Designing a nanobody against a Dactylosporangium phosphopantetheine-binding protein

The site on this phosphopantetheine-binding protein from Dactylosporangium posed a problem of mixed chemistry. Its largely helical surface placed aliphatic and aromatic side chains right beside acidic ones, so a binder had to cover greasy patches while accommodating carboxylates that are costly to strip of water. All structures and binding effects described here came from calculation, not experiment.

Target sequence: MSVDVERDALREELFAMVSRSTGGALESGESFGVATEFPDTGMTSISYLELIDGLETKYGVVVDLESDGLRLTSIDKVVDFLLEQGVAA

Starting nanobody sequence: QVQLVETGGGLVQPGGSLKLSCAASGSTSGIKSMGWYRQAPGKQRELVATMFGSIPLFSEDSVKGRFTISRDNAKNTVYLQMNSLKPEDTAVYYCNALRRSGTIQEYWGQGTQVTVSS

Residues are numbered sequentially along each chain, not by an antibody convention. In the starting model, the nanobody's CDR2 supplied F52, which lay against the target's S45, Y48, L49, I52 and L65, along with I55 and L57, which both touched P39 and Y48. K32 in CDR1 rested on the target's L49 and L65. From CDR3, L98 met S45 and I46, I104 met L49, and R100 formed salt bridges with D53 and E56. Framework residue K64 paired with the target's D40.

Each step mutated the template, meaning the best design so far, and was judged against it. The starting nanobody was the first template.

Step 1. P56->I in CDR2 was predicted to weaken binding. The proline had only grazed the target's P39, and the isoleucine made no consistent contact. Elsewhere, the binder's K32 came off the target's L65, and F52 came off the target's I52. Removing the proline's backbone constraint may have shifted the loop, and the mutation was dropped.

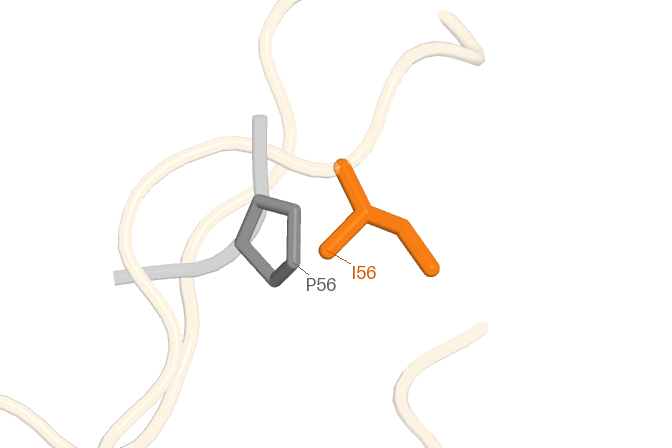
P56->I, with no target residue near enough to draw; close-ups show the old side chain in gray, the new one in orange and target residues in blue. Here and below, any dashes link polar atoms that lie close in one sampled model; only those that persist from model to model count as bonds in the text.

Step 2. L57->N in CDR2 with I104->Y in CDR3 gave a poorer predicted binder. L57 had covered the target's P39 and Y48, and I104 had touched L49. The mutant could not be placed reliably, so its contacts were unknown. A polar amide and a bulky phenol might each have suited these nonpolar spots badly.

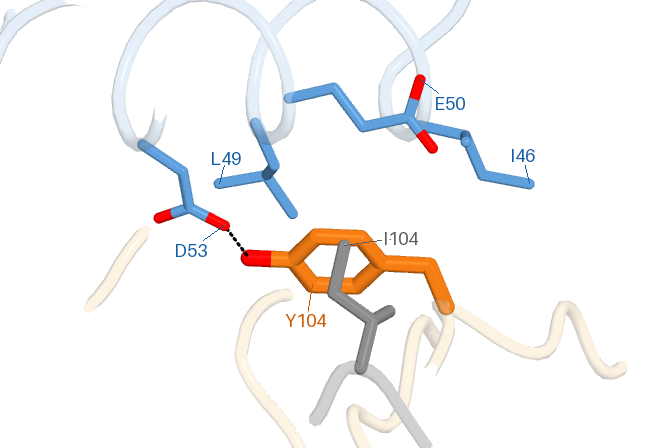
I104->Y beside the target's I46, L49, E50 and D53.

Step 3. Combining K32->W in CDR1 with F52->T in CDR2 was predicted to weaken binding. Both original side chains had rested on the target's L49 and L65, with F52 also reaching S45, Y48 and I52. No dependable arrangement emerged for the mutant. The tryptophan probably could not make up for the surface given away by threonine, though their effects were not separated.

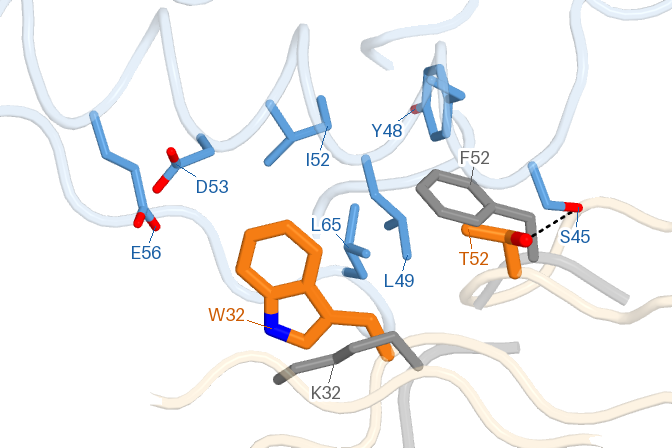
F52->T and K32->W near the target's Y48, L49, I52 and L65.

Step 4. S54->A in CDR2 and R100->L in CDR3 together made a better predicted binder. R100's salt bridges to the target's D53 and E56 disappeared, but the leucine stayed against D53 and also reached L49. S54 had skimmed the target's L65, E66, G69 and L70, whereas alanine skimmed only L65 and E66. The binder's I104 gained contact with E50, and L57 lost Y48. Exposed salt bridges often contribute little because water competes for both charges, so covering L49 may have been the better bargain. Neither mutation was tested alone, and both entered the template.

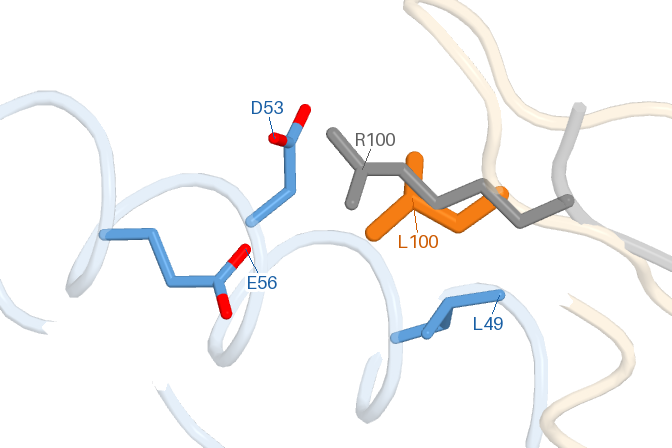
R100->L beside the target's L49, D53 and E56.

Step 5. With G53->I and L57->H, both in CDR2, binding was predicted to weaken sharply. G53 had lain lightly against the target's L65 and E66, while L57 sat on P39. The mutant's position was too uncertain to interpret. A branched side chain may not have fitted where glycine had been, and histidine offered P39 a more polar partner.

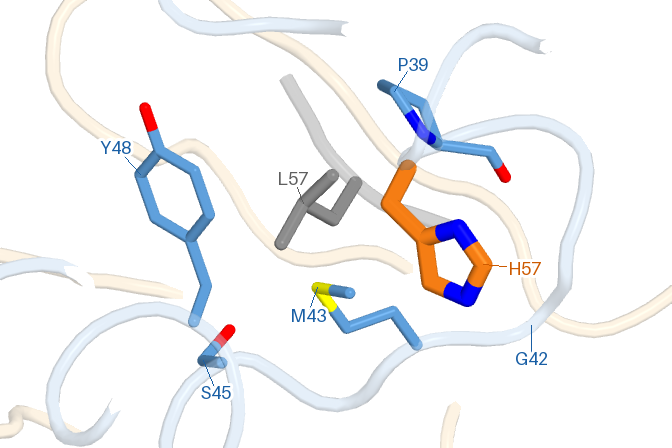
L57->H near the target's P39, M43, S45 and Y48.

Step 6. The CDR1 mutations K32->V and S33->T produced a much poorer predicted binder. K32 had spanned the target's L49 and L65, and S33 had brushed S45, but no trustworthy contacts could be assigned afterward. Lysine's long hydrocarbon stem can serve as a nonpolar surface, and valine may have been too short to replace it.

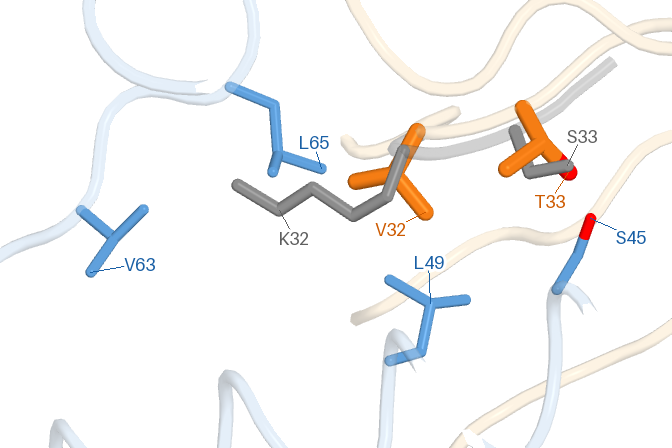
K32->V and S33->T with the target's S45, L49, V63 and L65.

Step 7. L57->Q in CDR2 plus I104->V in CDR3 was predicted to weaken binding considerably. In the template, L57 touched the target's P39 and I104 touched L49 and E50. The mutant had no well-defined placement. One mutation added polarity and the other removed a carbon, so both plausibly reduced nonpolar coverage.

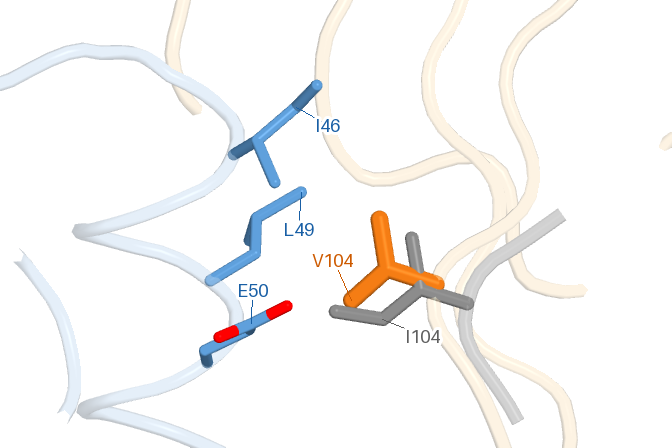
I104->V beside the target's I46, L49 and E50.

Step 8. Pairing K32->I in CDR1 with I55->Y in CDR2 yielded a far poorer predicted binder. K32 had again been on the target's L49 and L65, and I55 had sat against G69. The model left the mutant's orientation unresolved. A target glycine lets a partner approach the helix closely, and tyrosine may have been too large for that approach, although the loss of lysine could equally have been responsible.

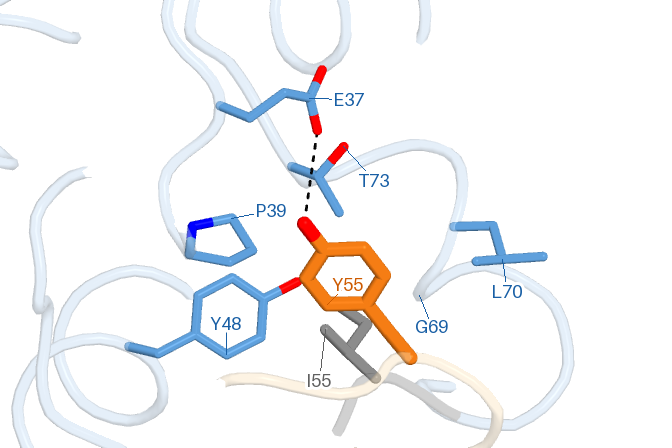
I55->Y among the target's P39, Y48, G69, L70 and T73.

Step 9. F52->T in CDR2, this time with L98->F in CDR3, was predicted to weaken binding. The threonine hydrogen-bonded to the target's S45 and kept Y48 and L49, but no longer reached I52 or L65. F98 touched S45, I46 and L49, just as leucine had. The binder's T50 also gained a hydrogen bond to S45 and I104 gained I46, while L100 slipped off L49. The new polar contacts apparently did not repay the lost nonpolar ones.

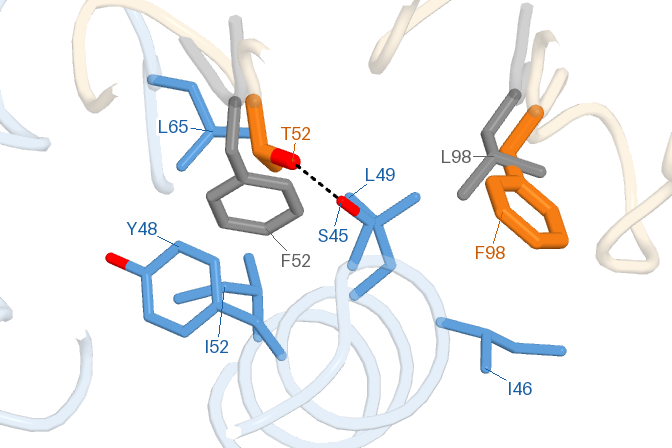
F52->T and L98->F with the target's S45, I46, Y48, L49, I52 and L65.

Step 10. F52->L alone, in CDR2, was predicted to strengthen binding greatly. Leucine kept the target's Y48, L49 and L65 while giving up S45 and I52. Around it, the binder's A54 formed a backbone-to-backbone hydrogen bond with the target's L65, and L57 regained Y48. The likely reading was that leucine still filled the hydrophobic patch but let the loop settle better than the rigid ring had. L52 was carried into the template.

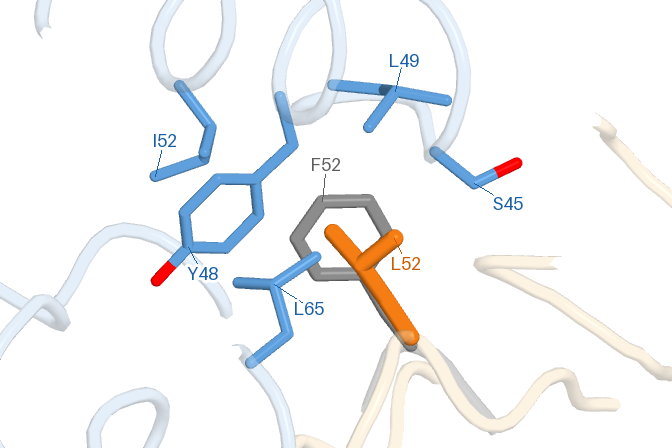
F52->L against the target's S45, Y48, L49, I52 and L65.

Step 11. L57->F in CDR2 and L98->K in CDR3 made a much poorer predicted binder. L57 had been lying on the target's P39, S45 and Y48, and L98 on S45, I46 and L49. The mutant could not be docked with any certainty. A charge facing I46 and L49 would be costly to bury, and the ring at 57 may have added crowding.

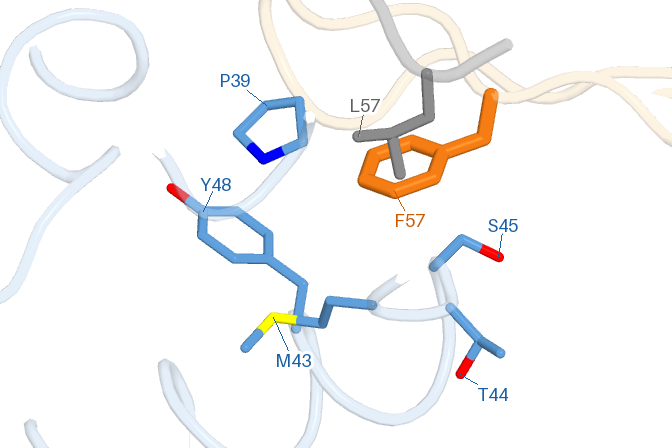
L57->F near the target's P39, T44, S45 and Y48.

Step 12. When T50->P in CDR2 accompanied L98->K in CDR3, binding was predicted to weaken severely. T50 had only glanced off the target's S45, while L98 had covered S45, I46 and L49. Again there was no reliable complex to inspect. Lysine at 98 was common to this step and the previous one, but proline could itself have distorted the strand leading into the loop.

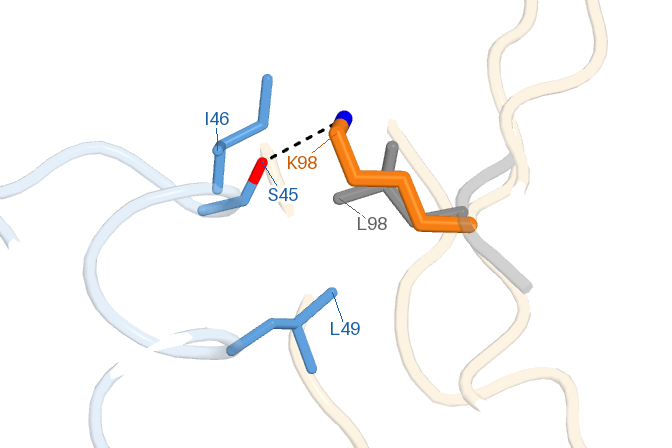
L98->K beside the target's S45, I46 and L49.

Step 13. S33->A in CDR1 together with P56->I in CDR2 gave a better predicted binder. Position 33 lost its faint contact with the target's S45, and I56 merely grazed P39, as proline had. The binder's K32, A54 and I55 lost contact with L65, E66 and T73, respectively, so the contacts did not explain the gain. P56->I had been unfavorable in step 1, and either the alanine or the intervening mutations could have made the difference. Both mutations joined the template.

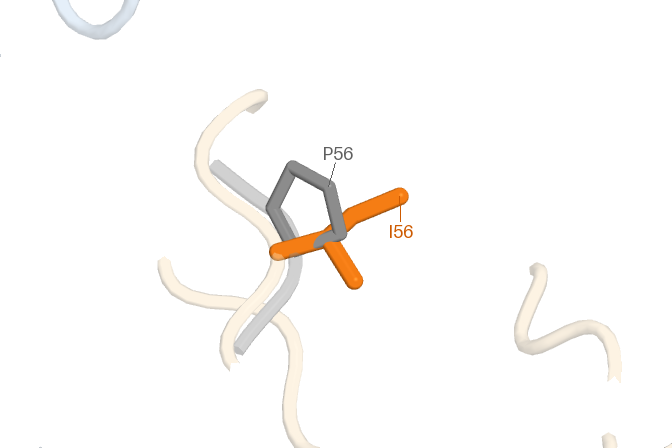
P56->I, with no target residue close enough to be shown.

Step 14. The CDR2 pair L52->A and I56->V was predicted to weaken binding markedly. Where leucine had covered the target's Y48, L49 and L65, alanine only brushed Y48. Valine grazed P39 much as isoleucine had. The binder's I55 regained T73, but A54's backbone hydrogen bond to L65, L57's contact with Y48 and framework N73's hydrogen bond to E66 all vanished. An underfilled patch at position 52 seemed the likelier cause.

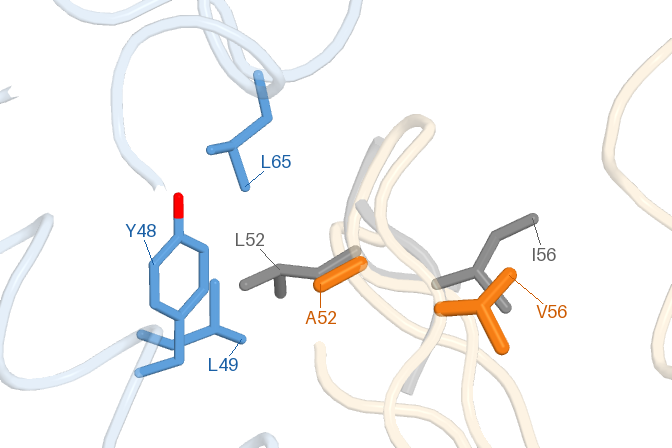
L52->A and I56->V with the target's Y48, L49 and L65.

Step 15. On its own, G53->L in CDR2 made a far poorer predicted binder. The leucine pressed on the target's L65 and E66, which glycine had scarcely reached. The binder's T50 gained a hydrogen bond to S45, K64 a salt bridge to D40, and I104 a contact with I46. However, A54 lost its backbone hydrogen bond to L65, K32 left L49 and L57 left Y48. The added side chain probably acted as a wedge, tilting the nanobody out of its close fit.

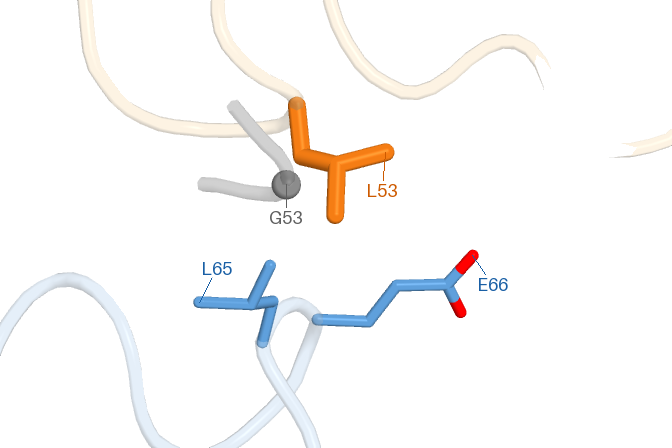
G53->L beside the target's L65 and E66.

Step 16. G53->T in CDR2 with I104->L in CDR3 was predicted to weaken binding substantially. G53 had been skimming the target's L65 and E66, and I104 had rested on L49 and E50. The mutant's placement was indeterminate. The result fitted a lack of room for side chains at 53, though the altered branching at 104 may have contributed.

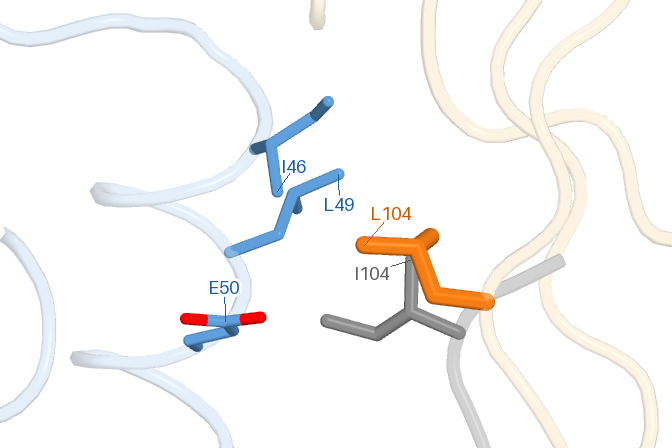
I104->L near the target's I46, L49 and E50.

Step 17. Introducing L52->I and L57->F into CDR2 resulted in a much poorer predicted binder. The isoleucine kept the target's Y48 and L65 but exchanged L49 for S45, while F57 kept P39 and Y48 and lost S45. The binder's I55 picked up T73, and A54's backbone hydrogen bond to L65 was lost once more. Both replacements were hydrophobic, which suggested that shape mattered as well as greasiness.

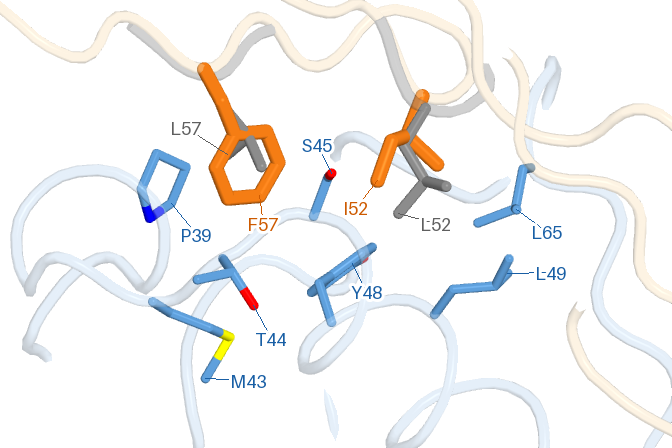
L57->F and L52->I with the target's P39, S45, Y48, L49 and L65.

Step 18. K32->Y in CDR1 and L52->Y in CDR2 were predicted to weaken binding strongly. K32 had touched the target's L49, and L52 had touched Y48, L49 and L65. No credible complex was obtained for the mutant. The tyrosines may have crowded one another over L49, consistent with the earlier preference for leucine over a ring at 52.

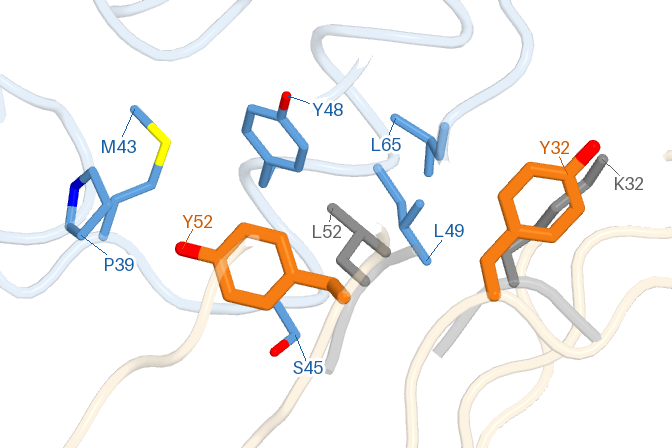
L52->Y and K32->Y near the target's S45, Y48, L49 and L65.

The best design overall was the template from step 13, carrying S33->A, F52->L, S54->A, P56->I and R100->L. It was a far better predicted binder than the starting nanobody, and its interface was modelled with confidence.

Final sequence: QVQLVETGGGLVQPGGSLKLSCAASGSTSGIKAMGWYRQAPGKQRELVATMLGAIILFSEDSVKGRFTISRDNAKNTVYLQMNSLKPEDTAVYYCNALRLSGTIQEYWGQGTQVTVSS

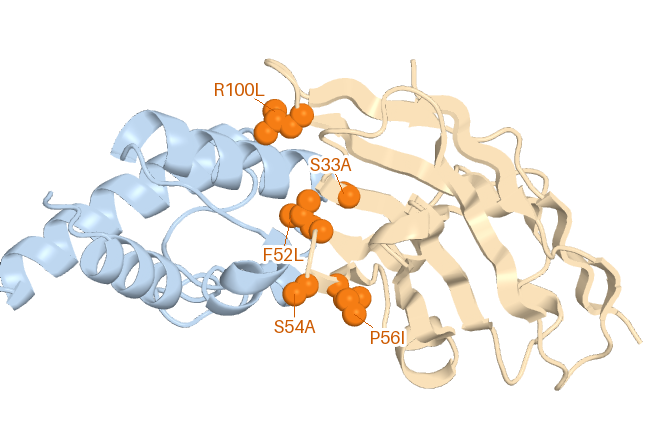
The final complex, with the target in pale blue, the binder in pale orange and the side chains that differ from the start as orange spheres.

For this target, the predictions favored medium-sized aliphatic side chains over the patch formed by Y48, L49 and L65. The clearest case was leucine at binder position 52, which touched that whole patch and outperformed phenylalanine directly. The binder's L98, L100, I104 and K32 also converged on L49, with L98 extending to I46, while L57 covered P39 and Y48, and I55 lay on Y48 and G69. Most of these positions were varied only in pairs, so their individual preferences were less certain.

The predictions also favored a close approach by CDR2, with glycine at 53 and the backbone of A54 hydrogen-bonded to the target's L65. Polar contacts remained useful to preserve at the target's E66, which in the final model made a salt bridge with framework R71 and a hydrogen bond with N73. The salt bridges from R100 appeared dispensable.

The models argued against adding a side chain at 53 and, more tentatively, against small, beta-branched or aromatic residues at 52, polar or aromatic residues at 57, lysine at 98, and the replacements tried at 32, 55 and 104. Extra contacts did not help the predicted binding when they came at the expense of the CDR2 fit.